User: The target is the bacterial molybdopterin synthase sulfur carrier subunit.

Target sequence: MSASTIRTTMTVGVLFFAQLRDRVGADELAVSLPSGSTGADLVEWLSQRDPTVRDLLRVSRLAINGEYAARDRVLHNGDEAAVIPPVSGG

Starting minibinder: SPALMKQLRLFRKLVVIMKDFVNQGGSIEDGKQIMKNRVAVILKDPKLTKAEKKEYKKESYKMIDEFEAEMKAQ

In silico complex, binder last:
Amino acid sequence: MSASTIRTTMTVGVLFFAQLRDRVGADELAVSLPSGSTGADLVEWLSQRDPTVRDLLRVSRLAINGEYAARDRVLHNGDEAAVIPPVSGG
Amino acid sequence: SPALMKQLRLFRKLVVIMKDFVNQGGSIEDGKQIMKNRVAVILKDPKLTKAEKKEYKKESYKMIDEFEAEMKAQ
């Protein structure tokens, strides 16, 4: 056994809809996160990857495997996370 | 067409999410607008041909109409 157990990563599939897809430039993205990461951790990862959409991501809702979820929802390997921006920007 | 089929598959996933949104208390009109915003983005996508965009708009709006009817019926 090594001196420490290295926590594993997991992969979450992220779907971008509506104006968020246009601003991100992709329909989907595979994101690698530490095991035990939450929806909030995913949103922060996306915000750091593309700071230009940070404000939009903050007001977007998250759906995990087809169901809306709070940001504190723990994610699991193979989860599908849809990021749904609000209807209005004005 | 693989590009069209991908977009229709993704739109069906969005419909499922919008039904959950309404079932959790979201408004039908907001759900419709989110779906229409998606359509507008895809109609501008250069990876689809004009014929593919026409078919996508037809099928997606059909799905939006069905969504509205289903949500109003419950």

All structures and outcomes here come from computation, and none is measured in an experiment. How does a candidate with the binder swaps F21->I and D45->Q fare?

Advisor: It is far inferior to the starting design by the score. Binder F21, in helix 1, originally rests against target R61 and Y68, while loop residue D45 forms a salt bridge with target R21. The candidate has no reliably predicted placement, so its contacts are unknown. Losing the ring, the charge or both could be responsible.

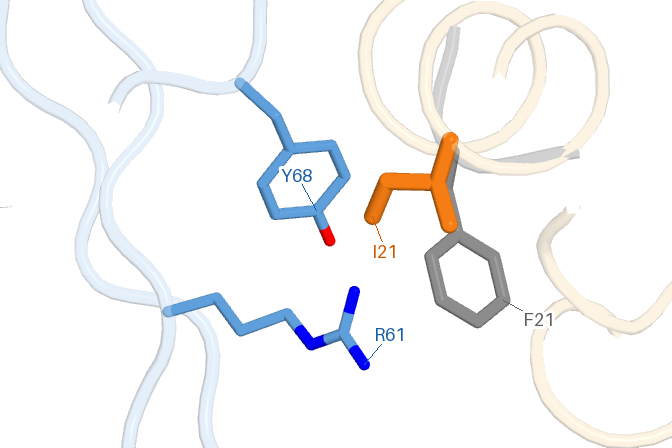
F21->I is overlaid on the earlier pose near target R61 and Y68, with the old side chain gray, the new one orange and target residues blue. Each close-up shows one of several predicted models, with close polar atoms joined by dashes; some don't hold up in repeat predictions, and the text doesn't count them.

User: What about L14->F with V16->A?

Advisor: This is a poorer predicted binder, so the starting design remains the incumbent. In its first helix, L14 lies against target F17, and V16 just grazes target G66. The new complex is uncertain. A rigid ring may fit less well beside target F17, but that cannot be separated from the effect of alanine.

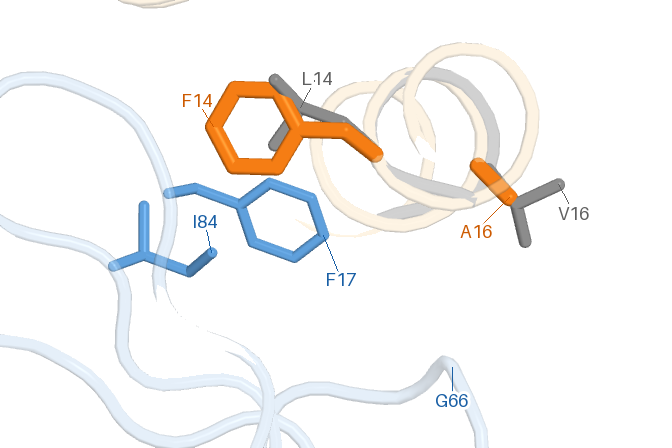
L14->F and V16->A are overlaid on the earlier pose beside target F17, G66 and I84.

User: And R38->K alone?

Advisor: By the score, it is inferior. Binder R38, in helix 2, touches target F17, hydrogen bonds to the backbone of F16 and pairs with D27, though it sits near the target's positive R21. With lysine, no dependable arrangement emerges. The charge is retained, which suggests that charge alone does not satisfy this site.

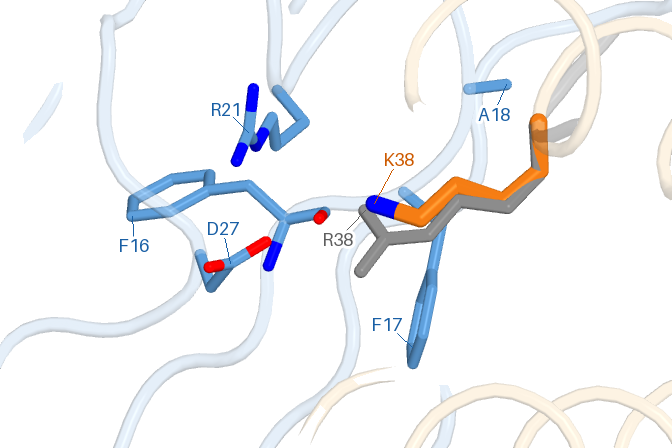
R38->K is superimposed on the earlier pose among target F16, F17, R21 and D27.

User: How do L14->S, D20->T and V41->I do together?

Advisor: They make a much poorer predicted binder, with no trustworthy placement. In the incumbent, L14 meets target F17, D20 touches target E67 and hydrogen bonds to the Y68 backbone, and V41 in helix 2 nestles against target A18, R21 and D22. Serine gives up nonpolar surface, threonine removes a carboxylate and isoleucine adds bulk, any of which might hurt.

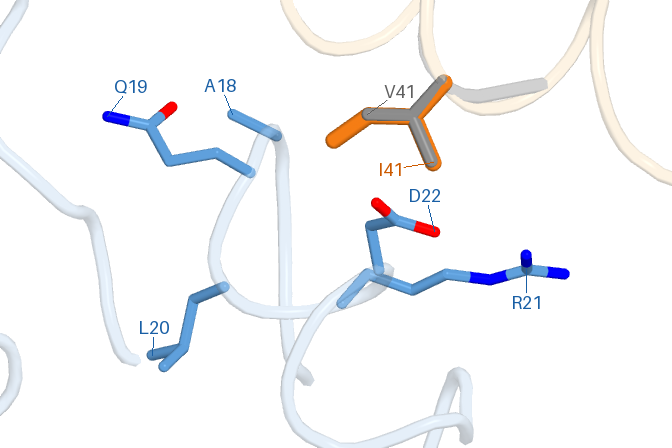
V41->I is laid onto the earlier pose near target A18, R21 and D22.

User: What does F21->W do?

Advisor: It leaves the candidate far inferior by the score. The binder's phenylalanine contacts target R61 and Y68, whereas the tryptophan version cannot be placed with confidence. Being aromatic is apparently not enough, and the double ring may be too large.

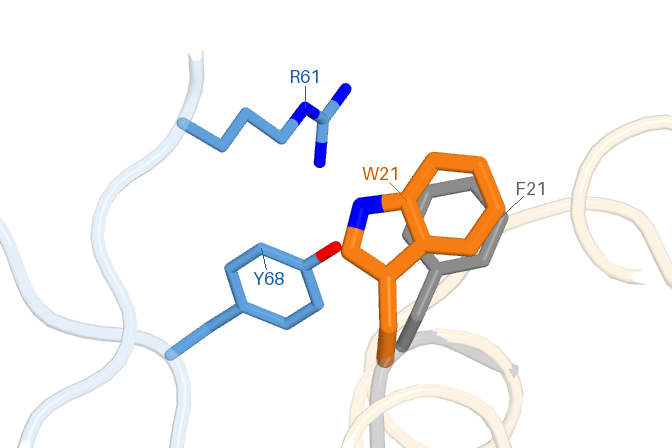
F21->W is overlaid on the earlier pose beside target R61 and Y68.

User: What happens with L10->P and D20->K?

Advisor: The result is a far poorer predicted binder, and its position on the target is unresolved. Binder L10 originally leans on target D27, and proline could distort helix 1 because it lacks a backbone NH. Lysine also cannot accept a hydrogen bond, as binder D20 presumably does from the target's Y68 backbone.

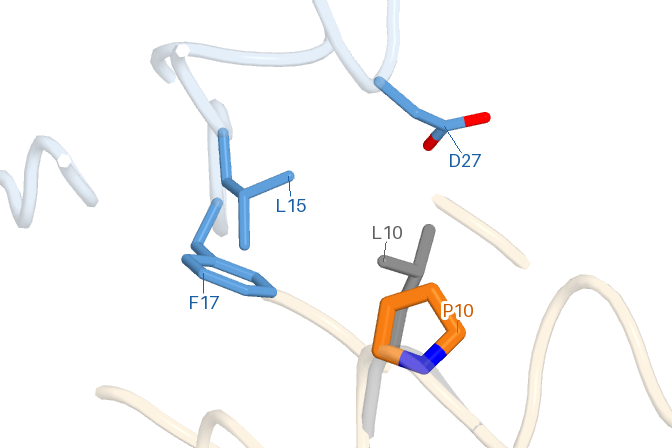
L10->P is set onto the earlier pose near target L15, F17 and D27.

User: How about K6->A, L10->M and V41->L?

Advisor: That candidate is greatly inferior by the score. Alanine cannot keep the salt bridges from binder K6, in helix 1, to target D27 and E28. The other swaps reshape side chains that meet target D27 and the patch around target A18. Without a credible complex, the cause stays open.

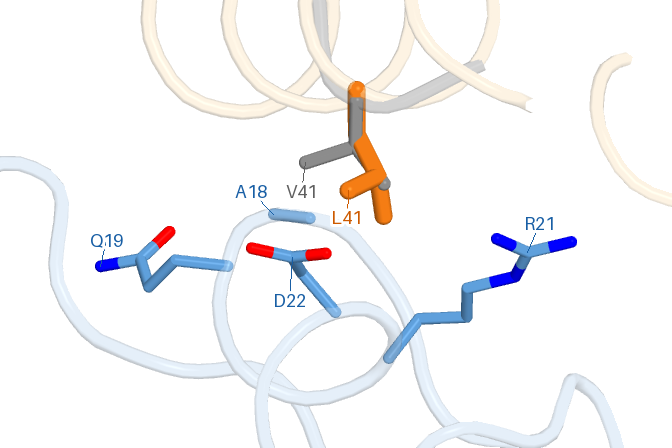
V41->L is superimposed on the earlier pose by target A18, R21 and D22.

User: And L10->F, F21->N and D30->H?

Advisor: Together they give a much poorer predicted binder, whose contacts cannot be established. Incumbent L10 touches target D27, F21 meets target R61 and Y68, and D30 in helix 2 lies against target V87. Trading the F21 ring for a small polar amide is a plausible cost, though it is not isolated.

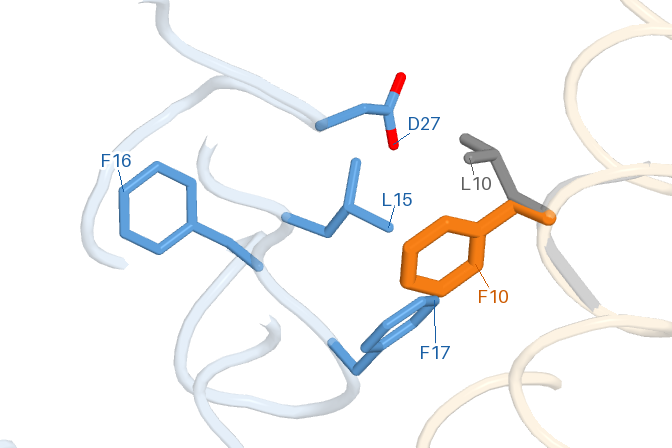
L10->F is overlaid on the earlier pose near target L15, F17 and D27.

User: What comes of D45->R?

Advisor: By the score it is far inferior, and its placement is unreliable. The binder's loop aspartate pairs with target R21, so reversing its charge probably turns attraction into repulsion.

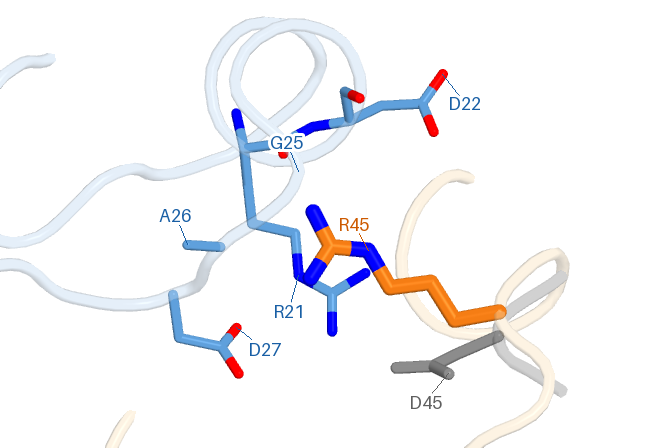
D45->R is laid onto the earlier pose beside target R21, D22 and D27.

User: How does S27->L with N37->D fare?

Advisor: It is a far better predicted binder and becomes the incumbent. Binder N37, in helix 2, only brushes target A18, Q19 and V87, but D37 hydrogen bonds to both the backbone and side chain of target S88. A carboxylate is well suited to accepting bonds from an NH and a hydroxyl. Binder loop position 27 has no persistent target contact before or after, so D37 is the likelier contributor, although neither swap is tested alone.

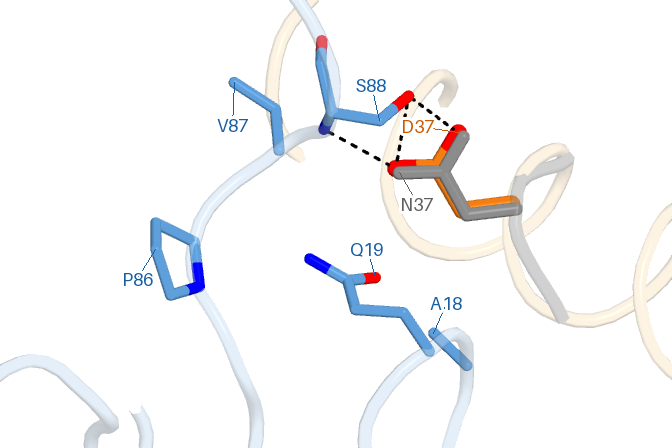
N37->D is shown with target A18, Q19, V87 and S88.

User: What about Q33->K and S60->A?

Advisor: The pair is inferior by the score and is dropped. Binder position 33, in helix 2, touches target V87 with either side chain, and position 60, in helix 3, has no lasting target contact. Elsewhere, binder L10 gains contact with target E28, while binder R38 loses contact with target A18. These changes do not clearly explain the decline.

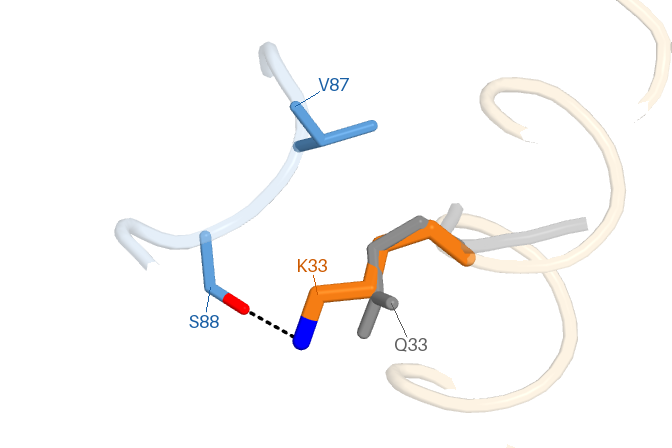
Q33->K appears beside target V87 and S88.

User: And K13->Y with D37->Y?

Advisor: This is a much poorer predicted binder, with no convincing pose. Incumbent K13, in helix 1, forms a salt bridge with target E80, and D37 bonds to target S88. Bulky, neutral tyrosines would probably disrupt both interactions.

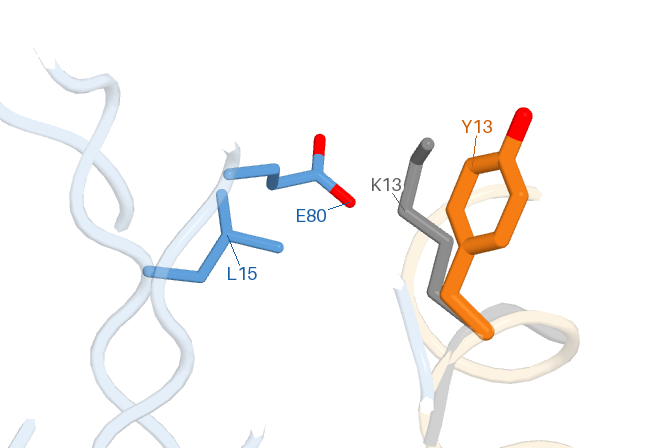
K13->Y is overlaid on the earlier pose near target L15 and E80.

User: What do V41->L and I42->Q do?

Advisor: They make the candidate far inferior by the score. In the incumbent's second helix, V41 fits against target A18 and D22, while I42 skims target R21 and D27. The new geometry is uncertain. Leucine may crowd the valine's site, or glutamine may remove useful nonpolar surface.

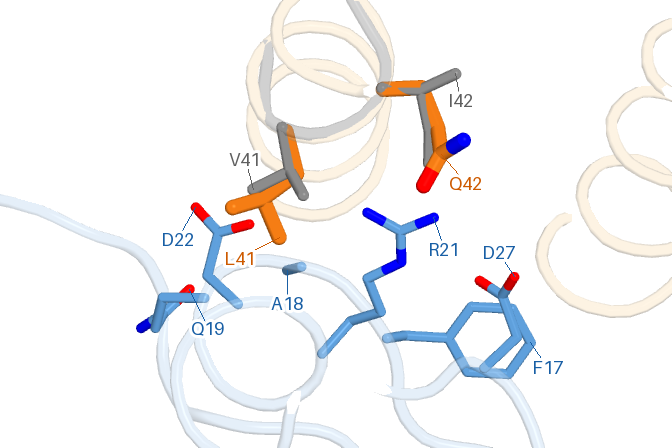
V41->L and I42->Q are set onto the earlier pose among target A18, R21, D22 and D27.

User: How about V41->M by itself?

Advisor: Methionine gives a far poorer predicted binder. It contacts target R21 in place of A18 and D22, and the binder shifts. Binder M18 now reaches target I84, but binder K6 and L10 lose their contacts with target D27, including the salt bridge. The longer side chain seems to fit only at the expense of helix 1's position.

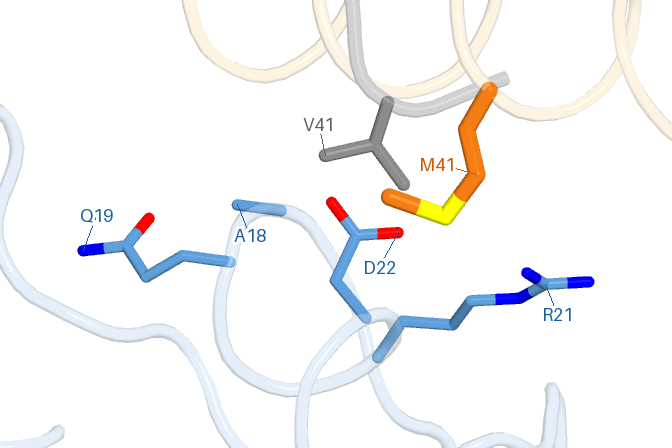
V41->M is shown among target A18, Q19, R21 and D22.

User: What is the effect of D20->E?

Advisor: It is inferior by the score. Binder D20's hydrogen bond to the target's Y68 backbone disappears, and glutamate puts its negative charge near target E67. Along the same binder helix, K6 loses its salt bridge to target E28, L10 its contact with target L15, and I17 its contact with target G66. One extra methylene apparently misplaces the carboxylate.

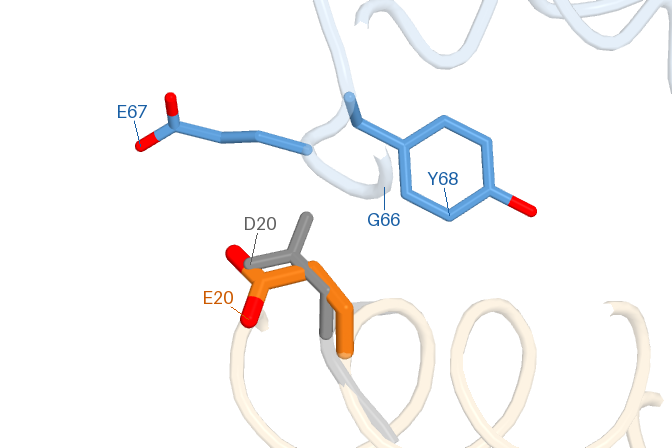
D20->E appears with target G66, E67 and Y68.

User: And F21->Y?

Advisor: The candidate is a much poorer predicted binder. Binder F21 rests on target Y68, whereas tyrosine only grazes target P85, and binder L10 loses touch with target L15. The added hydroxyl may be hard to accommodate, consistent with a site that also disfavors tryptophan.

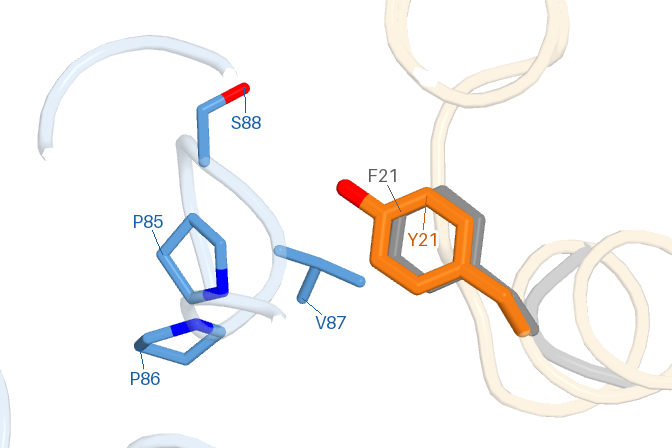
F21->Y is shown near target P85, P86, V87 and S88, with the old binder laid onto the new pose.

User: How do F11->M, Q33->K and R38->L fare?

Advisor: By the score this candidate is superior, and all three swaps carry forward. Binder L38 keeps contact with target F17 and A18. It gives up arginine's bonds to target F16 and D27, but also removes a positive charge near target R21, against which binder I42 now settles. Binder K33 still touches target V87 and adds a hydrogen bond to S88, while position 11 in helix 1 makes no consistent target contact. Relief of repulsion may help, but the credit cannot be assigned, and Q33->K also appears in an inferior candidate.

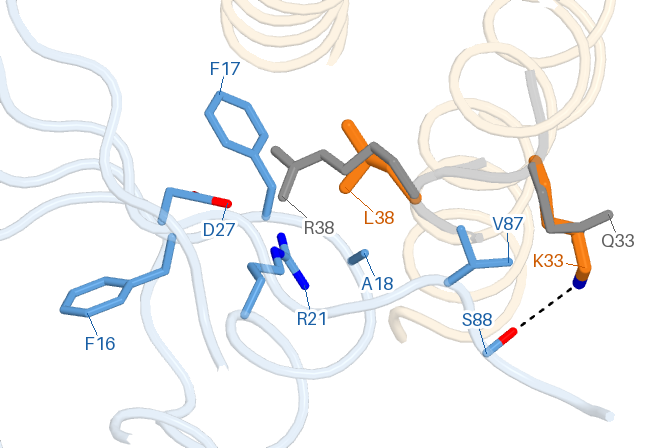
R38->L and Q33->K are shown with target F17, A18, R21, V87 and S88.

User: What about L38->H?

Advisor: Histidine makes a better predicted binder, which takes over as the incumbent. Like leucine, it lies against target F17 and A18, and it adds a hydrogen bond to the A18 backbone. A mostly neutral ring plausibly supplies both packing and a polar bond without bringing the full charge of arginine or lysine near target R21.

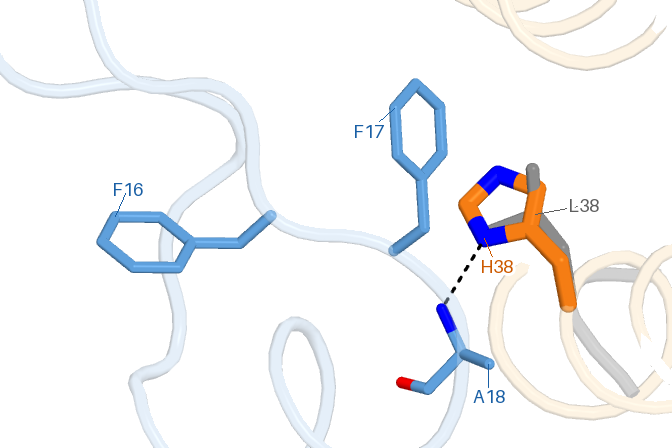
L38->H appears beside target F16, F17 and A18.

User: Which design is best overall?

Advisor: This last incumbent, carrying F11->M, S27->L, Q33->K, N37->D and R38->H, is far superior to the start by the score, and its interface is confidently predicted.

Final sequence: SPALMKQLRLMRKLVVIMKDFVNQGGLIEDGKKIMKDHVAVILKDPKLTKAEKKEYKKESYKMIDEFEAEMKAQ

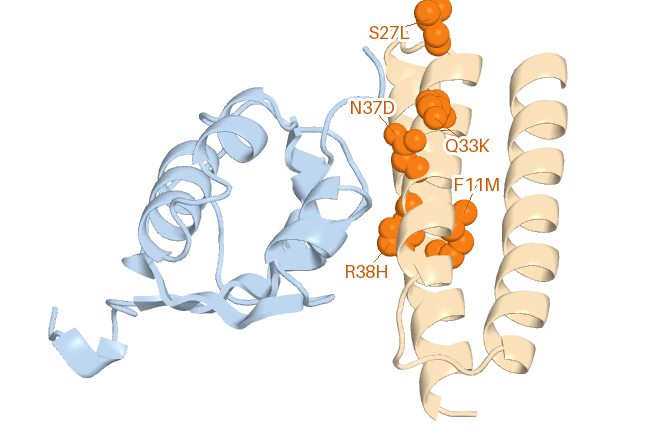
The final complex shows the target in pale blue and the binder in pale orange, with side chains that differ from the start as orange spheres.

User: What does this target want from a binder?

Advisor: The predictions favor a closely fitted nonpolar center. Binder L10 meets target L15, L14 meets target F17, and I17 and I34 both cover target I84, though neither isoleucine is varied. Binder position 21 favors phenylalanine against target Y68, and position 41 a compact valine against target A18 and D22.

Around that center, they favor precise hydrogen bonds: binder D20 to the backbone of target Y68, H38 to the backbone of target A18, and D37 and K33 to target S88. Salt bridges join binder K6 to target D27 and E28, binder K13 to target E80, and binder D45 to target R21.

The single swaps argue against enlarging binder positions 20, 21 or 41, and against positive charge at 38 or 45, near target R21. Preferences elsewhere are less certain, since they rest on combined swaps or modelled contacts alone.